Tuning a minibinder against a diguanylate cyclase

The target, a diguanylate cyclase from Planktothrix agardhii: MKKSSKSLILCDIDHFKIYNDTYGHQAGDHCLKAVAQAIRDMVRRPGDMVARYGGEEFVIVLPQTDAKGAMYIAESVRENINALALPFKTDKLPNRRVPIITISLGVATAIPGVDAINIETLFSATDQALYKAKRNGRDQVKLSSFLRFQY

The starting 90-residue minibinder: EEEALKRLAELLEELVEDIDVDDITIDEFVKKLRKIVRKVVKSYNGNPDDFEFDLKYISKKGGGKKRKYLLIAIIAVVFIFSDFLEKRKQ

Predicted complex (target, then binder):
Amino acid sequence: MKKSSKSLILCDIDHFKIYNDTYGHQAGDHCLKAVAQAIRDMVRRPGDMVARYGGEEFVIVLPQTDAKGAMYIAESVRENINALALPFKTDKLPNRRVPIITISLGVATAIPGVDAINIETLFSATDQALYKAKRNGRDQVKLSSFLRFQY
Amino acid sequence: EEEALKRLAELLEELVEDIDVDDITIDEFVKKLRKIVRKVVKSYNGNPDDFEFDLKYISKKGGGKKRKYLLIAIIAVVFIFSDFLEKRKQ
């Protein structure tokens, strides 16, 4: 039997706490709504799901999408949010490349026939990829290295 | 089919938006998930008893990481249901 690859994308709005401190929570709520819509615009297959699960964190659940497709979606989300050009100026972040809201994303994929899907392991791999995107300068996508080694 | 999976995703998104993480136990959340899945299966002329899943290992985990485990439960349901529908088409 053929089963579809399954992917997760975890994402986090870069420096959102500072954004709220700078512009207030009403601006933060507007930002969250704009980001949520920008994510939903890129997530179109039946059964794909977008959920906010933390204050500035989103999950994208892709039950029928392989790693290449998931990376495409994640990069498209990043670009779509950058295109919103939501202003974000602060003296607290002097080293940013651009004075706008950006997002960091982590991606991981479970390949059919490899195992019974261990969702906690997949989630942890996706979360680690997100962490690396943040540490590598934010405003970028990282694919989990765990799945790359299995190829 | 694709309409069933789409409907499930819609209902789960609504559940996530409506839930107060601090007021619900993991067991109660899993029960809500089961009800949603059974409703979807019934609406597409399936037998809800043909779709069973065991999330008890998730329901034993709580504390400070509760939001993570609720999300893991949702992800598991989506993936298992997707596989269930693909199996039925074959």
């Amino acid at each position: 039997m053929k089963k579809s690859s399954k992917s997760l994308i975890l994402c986090d709005i870069d420096h959102f706490k500072i954004y709220n401190d700078t512009y207030g929570h009403q601006a933060g709520d507007h930002c969250l709504k704009a980001v949520a819509q920008a994510i939903r615009d890129m997530v179109r297959r039946p059964g794909d799901m977008v959920a906010r699960y933390g204050g500035e964190e989103f999950v994208i659940v892709l039950p029928q999408t392989d790693a290449k497709g998931a990376m495409y979606i994640a990069e498209s989300v990043r670009e779509n949010i950058n295109a919103l050009a939501l202003p974000f100026k602060t003296d607290k972040l002097p080293n940013r490349r651009v004075p706008i809201i950006t997002i960091s994303l982590g991606v991981a994929t479970a390949i059919p026939g490899v195992d019974a899907i261990n969702i906690e392991t997949l989630f942890s791999a996706t979360d680690q990829a997100l962490y690396k995107a943040k540490r590598n300068g934010r405003d970028q996508v990282k694919l989990s290295s765990f799945l790359r080694f299995q190829y | 089919e694709e309409e069933a999976l789409k409907r499930l995703a819609e209902l789960l998104e609504e559940l996530v938006e409506d839930i107060d993480v601090d007021d619900i136990t993991i067991d109660e959340f899993v029960k809500k998930l089961r009800k949603i899945v059974r409703k979807v299966v019934k609406s597409y002329n399936g037998n809800p008893d043909d779709f069973e899943f065991d999330l008890k290992y998730i329901s034993k985990k709580g504390g400070g990481k509760k939001r993570k485990y609720l999300l893991i439960a949702i992800i598991a349901v989506v993936f298992i249901f997707s596989d269930f529908l693909e199996k039925r088409k074959q």

The site spanned a target sheet (Leu8, Met49, Val59, Val61), neighboring loops (Pro46, Gly47, Tyr53) and a helix (Ile119, Glu120, Phe123). The binder met it mainly through helices 1 and 3. All structures and binding outcomes here were computed, not measured. Each candidate changed binder residues in the reference, the best design so far.

Changing Leu12 to Tyr, Ile72 to Val and Ala76 to Met was predicted to render the binder far less potent. Leu12 had touched target Met49, Ile72 the target helix, and Ala76 just grazed that helix. No reliable pose remained to explain the loss.

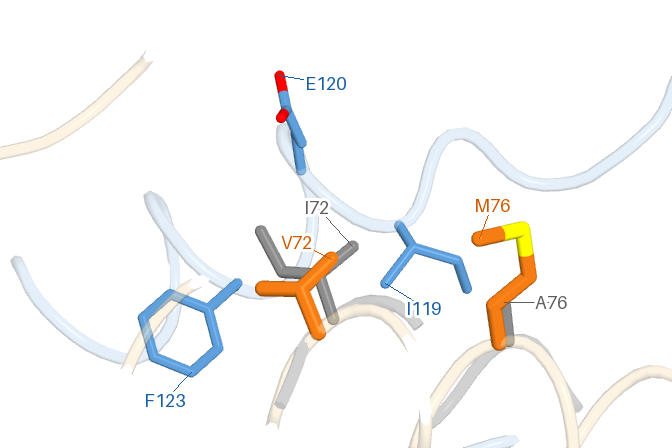
Ile72 to Val and Ala76 to Met near target Ile119, Glu120 and Phe123, with old side chains gray, new ones orange and target residues blue. Here and below, any dashes link polar atoms that lie close in one sampled model; some don't hold up in repeat predictions, and the text doesn't count them.

Upon changing Glu2 to Trp, Leu71 to Glu and Ala76 to Glu, the modelled complex formed less readily. Trp2 added target Gln64 and Glu76 met target Ile119, but Glu71 lost target Val59 and Phe123, keeping only Tyr53. A charge probably suited that greasy patch poorly.

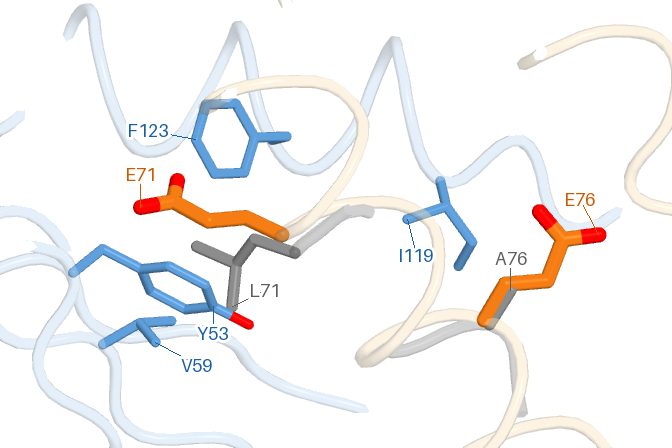
Leu71 to Glu and Ala76 to Glu near target Tyr53, Val59, Ile119 and Phe123.

The candidate with Arg67 to Tyr, Leu71 to Arg and Glu86 to Gln was predicted to bind far less avidly. Arg67 had touched target Tyr53, and Glu86 had hydrogen-bonded to target Ser4. Charge at 71 was again a suspect, though the pose was too uncertain to tell.

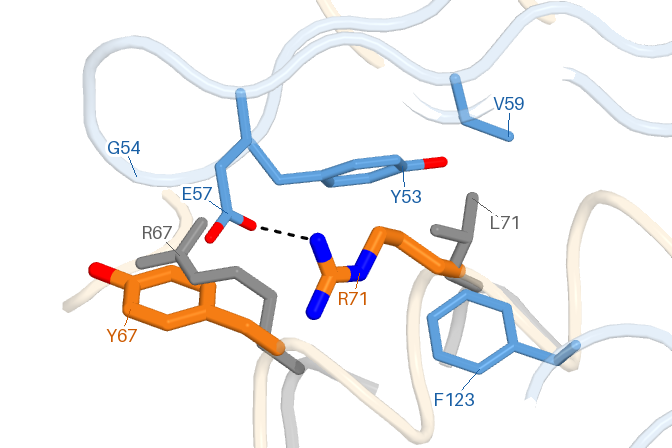
Leu71 to Arg and Arg67 to Tyr near target Tyr53, Val59 and Phe123.

Here Val16 to Phe and Leu71 to Ile raised predicted binding. Val16 on helix 1 had hardly reached the target, whereas the larger ring lay against target Ala51 and Tyr53, plausibly burying more surface. Ile71 kept leucine's partners, although binder Glu13 lost its salt bridge to target Arg40. This became the reference.

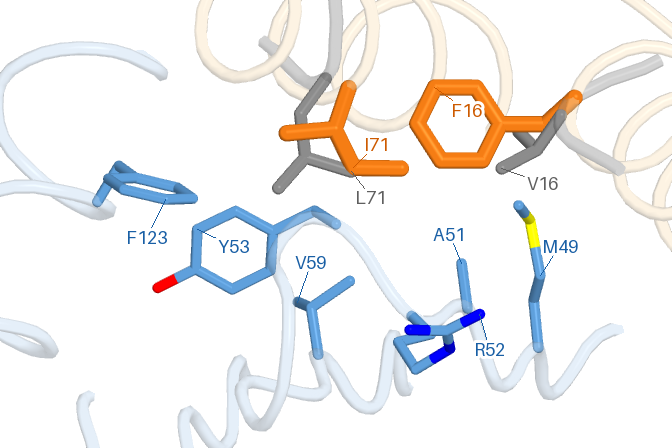
Leu71 to Ile and Val16 to Phe near target Ala51, Tyr53, Val59 and Phe123.

Changing Glu2 to Asp, Ser59 to Lys and Lys68 to Ile rendered the binder more potent in the prediction. Asp2 only brushed target Pro46, and binder loop position 59 had no lasting contact either way. Ile68 added target Tyr53 to lysine's contact with Phe123, so a hydrophobe between two rings seemed the likeliest contributor. All three were carried forward.

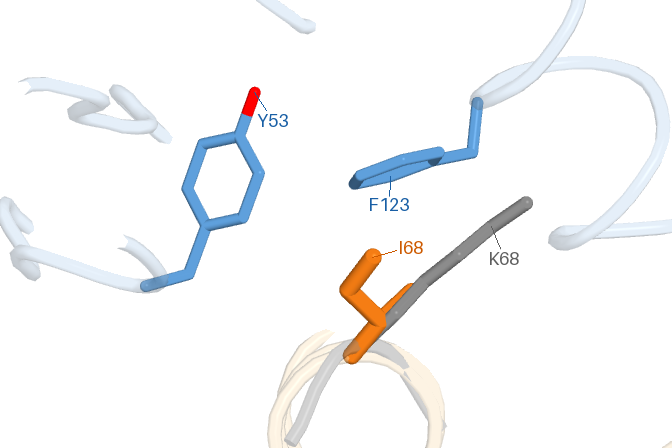
Lys68 to Ile near target Tyr53 and Phe123.

Upon changing Leu5 to Glu and Lys6 to Asn, the complex was expected to form less readily. Both helix 1 positions kept their contacts with the target loop, while Glu5 gained a hydrogen bond to target Gln64 and Asn6 one to the Gly47 backbone. These contacts did not explain the decline.

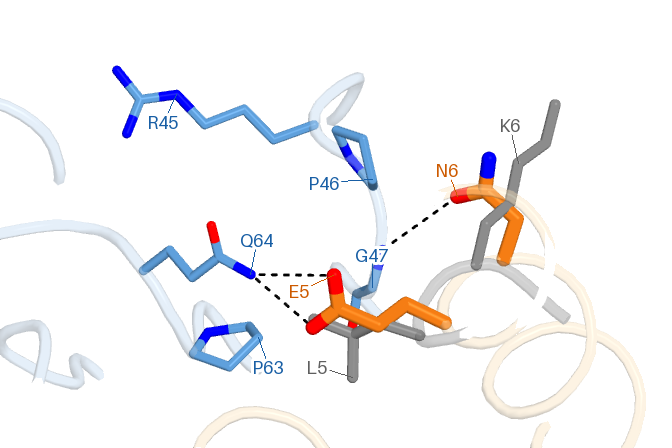
Leu5 to Glu and Lys6 to Asn near target Pro46, Gly47 and Gln64.

The Arg67 to Val and Ile75 to Leu candidate was predicted to bind about as well as the reference. Val67 gave up a hydrogen bond to the target's Arg52 backbone but still touched Tyr53. Leu75, the same size as isoleucine, retained target Leu8, Val61 and Ile119.

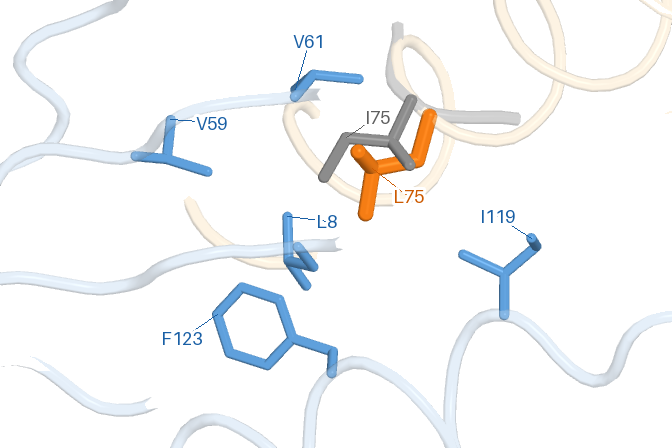
Ile75 to Leu near target Leu8, Val61 and Ile119.

Here Lys59 to Asn, Arg67 to Lys and Ser82 to Leu lowered computed binding. Binder position 59 stayed clear of the target. Lys67 lost the bond to target Arg52, but so had valine without evident cost. Leu82 traded a hydrogen bond with target Gln64 for packing against Pro63 and Gln64, perhaps a poor exchange.

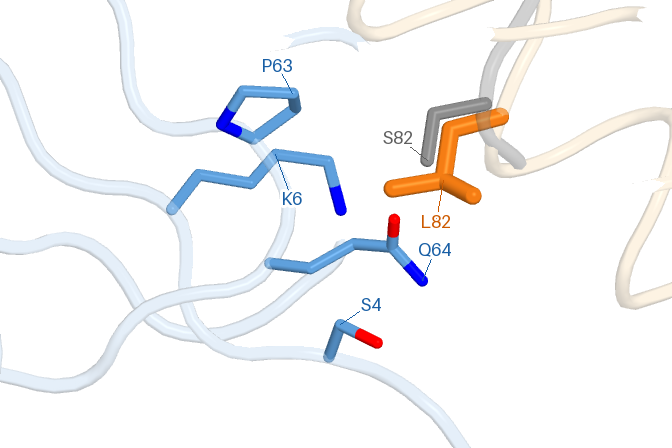
Ser82 to Leu near target Pro63 and Gln64.

Changing Leu12 to Asn, Ile72 to Val and Glu86 to Ser was predicted to leave the binder far less potent, with no trustworthy pose. Leu12 had only skimmed target Met49, Ile72 had touched the target helix, and Glu86 had bonded to target Ser4. Val72 had now featured in two collapses, but always alongside a change at 12, so their effects were inseparable.

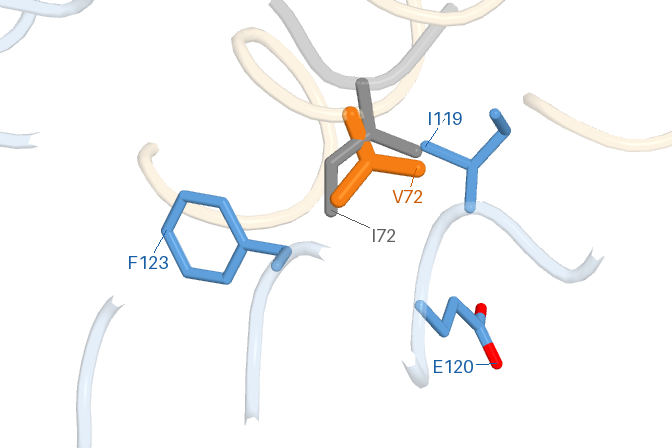
Ile72 to Val near target Ile119, Glu120 and Phe123.

Upon changing Ala9 to Ser, Glu17 to Lys and Lys61 to Glu, the modelled complex formed about as readily. Ser9 added a hydrogen bond to the target's Gly47 backbone, while the charge reversals broke salt bridges to target Arg40 and Glu120. Either those bridges mattered little or the effects cancelled.

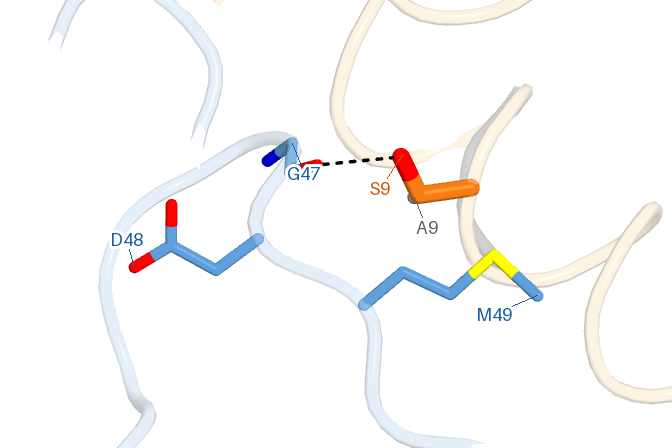
Ala9 to Ser near target Gly47, Asp48 and Met49.

The candidate with Leu5 to Arg, Ala9 to Val and Ile71 to Leu was predicted to bind more avidly. Position 5 shifted from target Gly47 to Pro46, and Val9 extended alanine's contact with Gly47 to Asp48 and Met49. Ile71 had by now been touching only target Val59, and leucine regained Tyr53 and Phe123. Fuller packing probably outweighed binder Glu86's lost bonds to target Ser4. This became the reference.

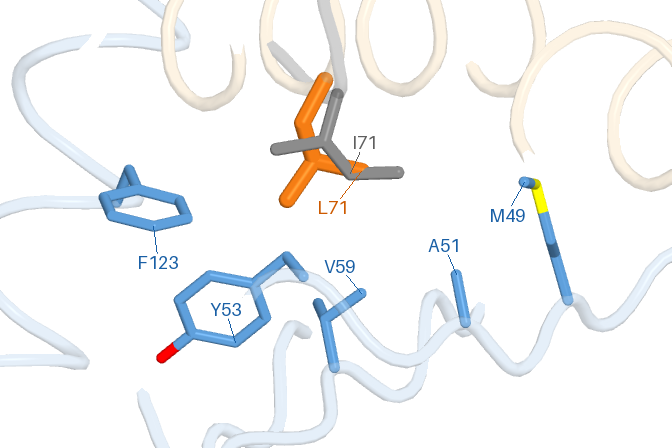
Ile71 to Leu near target Tyr53, Val59 and Phe123.

Here Lys32 to Glu and Ile72 to His kept predicted binding about steady. Position 32, on helix 2, made no persistent target contact. His72 preserved the contacts with target Ile119, Glu120 and Phe123, suggesting room for some polarity there. The reference stood.

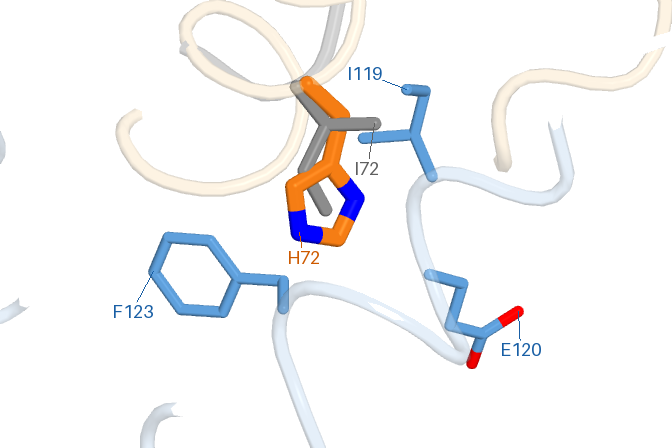
Ile72 to His near target Ile119, Glu120 and Phe123.

Changing Asp2 to Met, Val9 to Tyr and Ile75 to Met rendered the binder far less potent in the model. Asp2 and Val9 had rested against the target's Pro46 loop, and Ile75 against target Leu8, Val61 and Ile119. Longer side chains at 9 or 75 may have crowded the interface, but no dependable pose showed this.

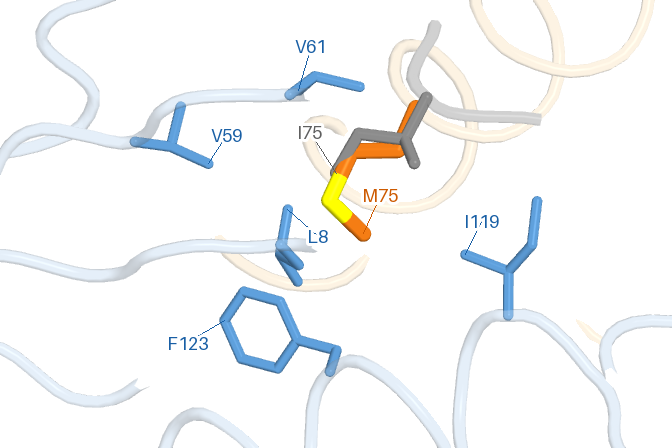
Ile75 to Met near target Leu8, Val61 and Ile119.

Upon changing Leu71 to Val, Ile72 to Leu and Ile74 to Lys, the complex was predicted to form less readily. The shorter Val71 lost target Val59 and Phe123, Leu72 lost target Glu120, and Lys74 brought a charge beside the nonpolar target Met49. Any of these could have contributed.

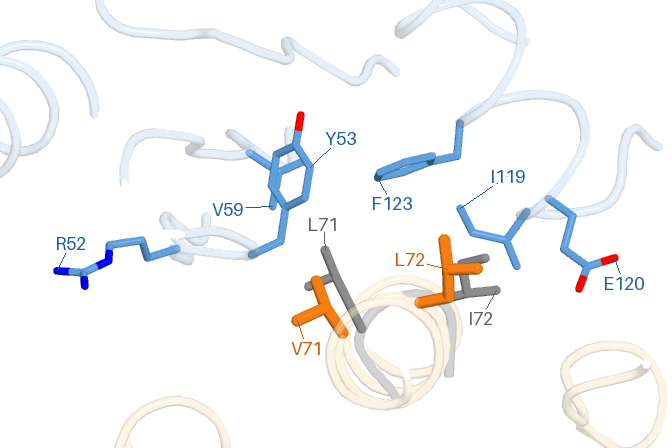
Ile72 to Leu and Leu71 to Val near target Tyr53, Val59, Glu120 and Phe123.

The candidate with Lys6 to Arg, Tyr57 to Gly and Lys87 to Tyr was expected to bind about as well as the reference. Arg6 kept its packing and backbone hydrogen bond with target Pro46. Gly57 newly grazed target Glu120 and Tyr87 reached target Met1, without evident net benefit.

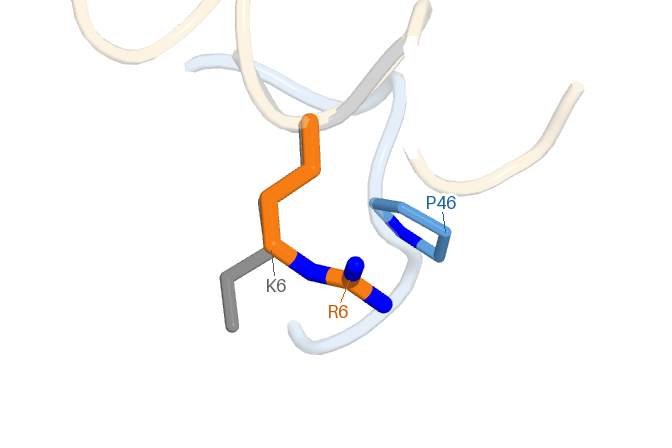
Lys6 to Arg near target Pro46.

The best design differed from the start by Asp2, Arg5, Val9, Phe16, Lys59 and Ile68. It had a confidently modelled interface and far better predicted binding.

Its sequence: EDEARKRLVELLEELFEDIDVDDITIDEFVKKLRKIVRKVVKSYNGNPDDFEFDLKYIKKKGGGKKRIYLLIAIIAVVFIFSDFLEKRKQ

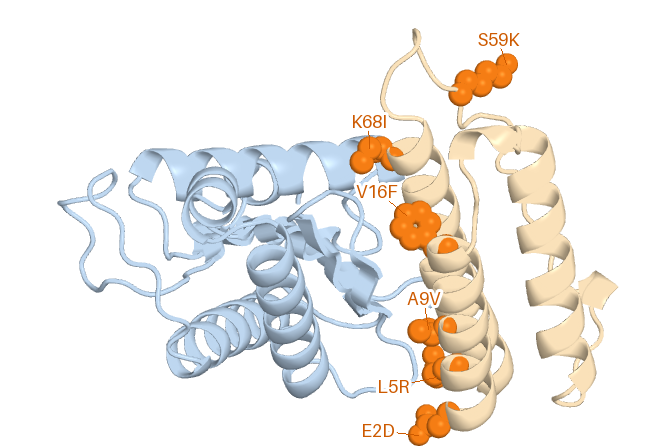
The final complex, with the target pale blue, the binder pale orange and side chains differing from the start as orange spheres.

The predictions favored a hydrophobic face on binder helix 3: Ile68 and Leu71 against target Tyr53 and Phe123, Ile or His at 72 against the target helix, and Ile or Leu at 75 over target Leu8, Val61 and Ile119. Binder Ile74 covered target Met49, while Val78 and Phe79, never varied, covered target Val61 and Pro63. At the polar rim, binder Ser82 and Glu86 hydrogen-bonded to target Gln64, and Asp83 paired with target Lys6. On helix 1, the favored design had Arg5 and Lys6 beside target Pro46, a compact Val9 against the same loop, and an aromatic Phe16 reaching target Ala51 and Tyr53.

The predictions argued against charge at binder positions 71 and 74, valine at 71 or 72, leucine at 82, tyrosine at 9, methionine at 75 and replacing Leu12, though none of these was tested alone. Overall, well-fitted nonpolar packing appeared to count for more than extra hydrogen bonds or peripheral salt bridges.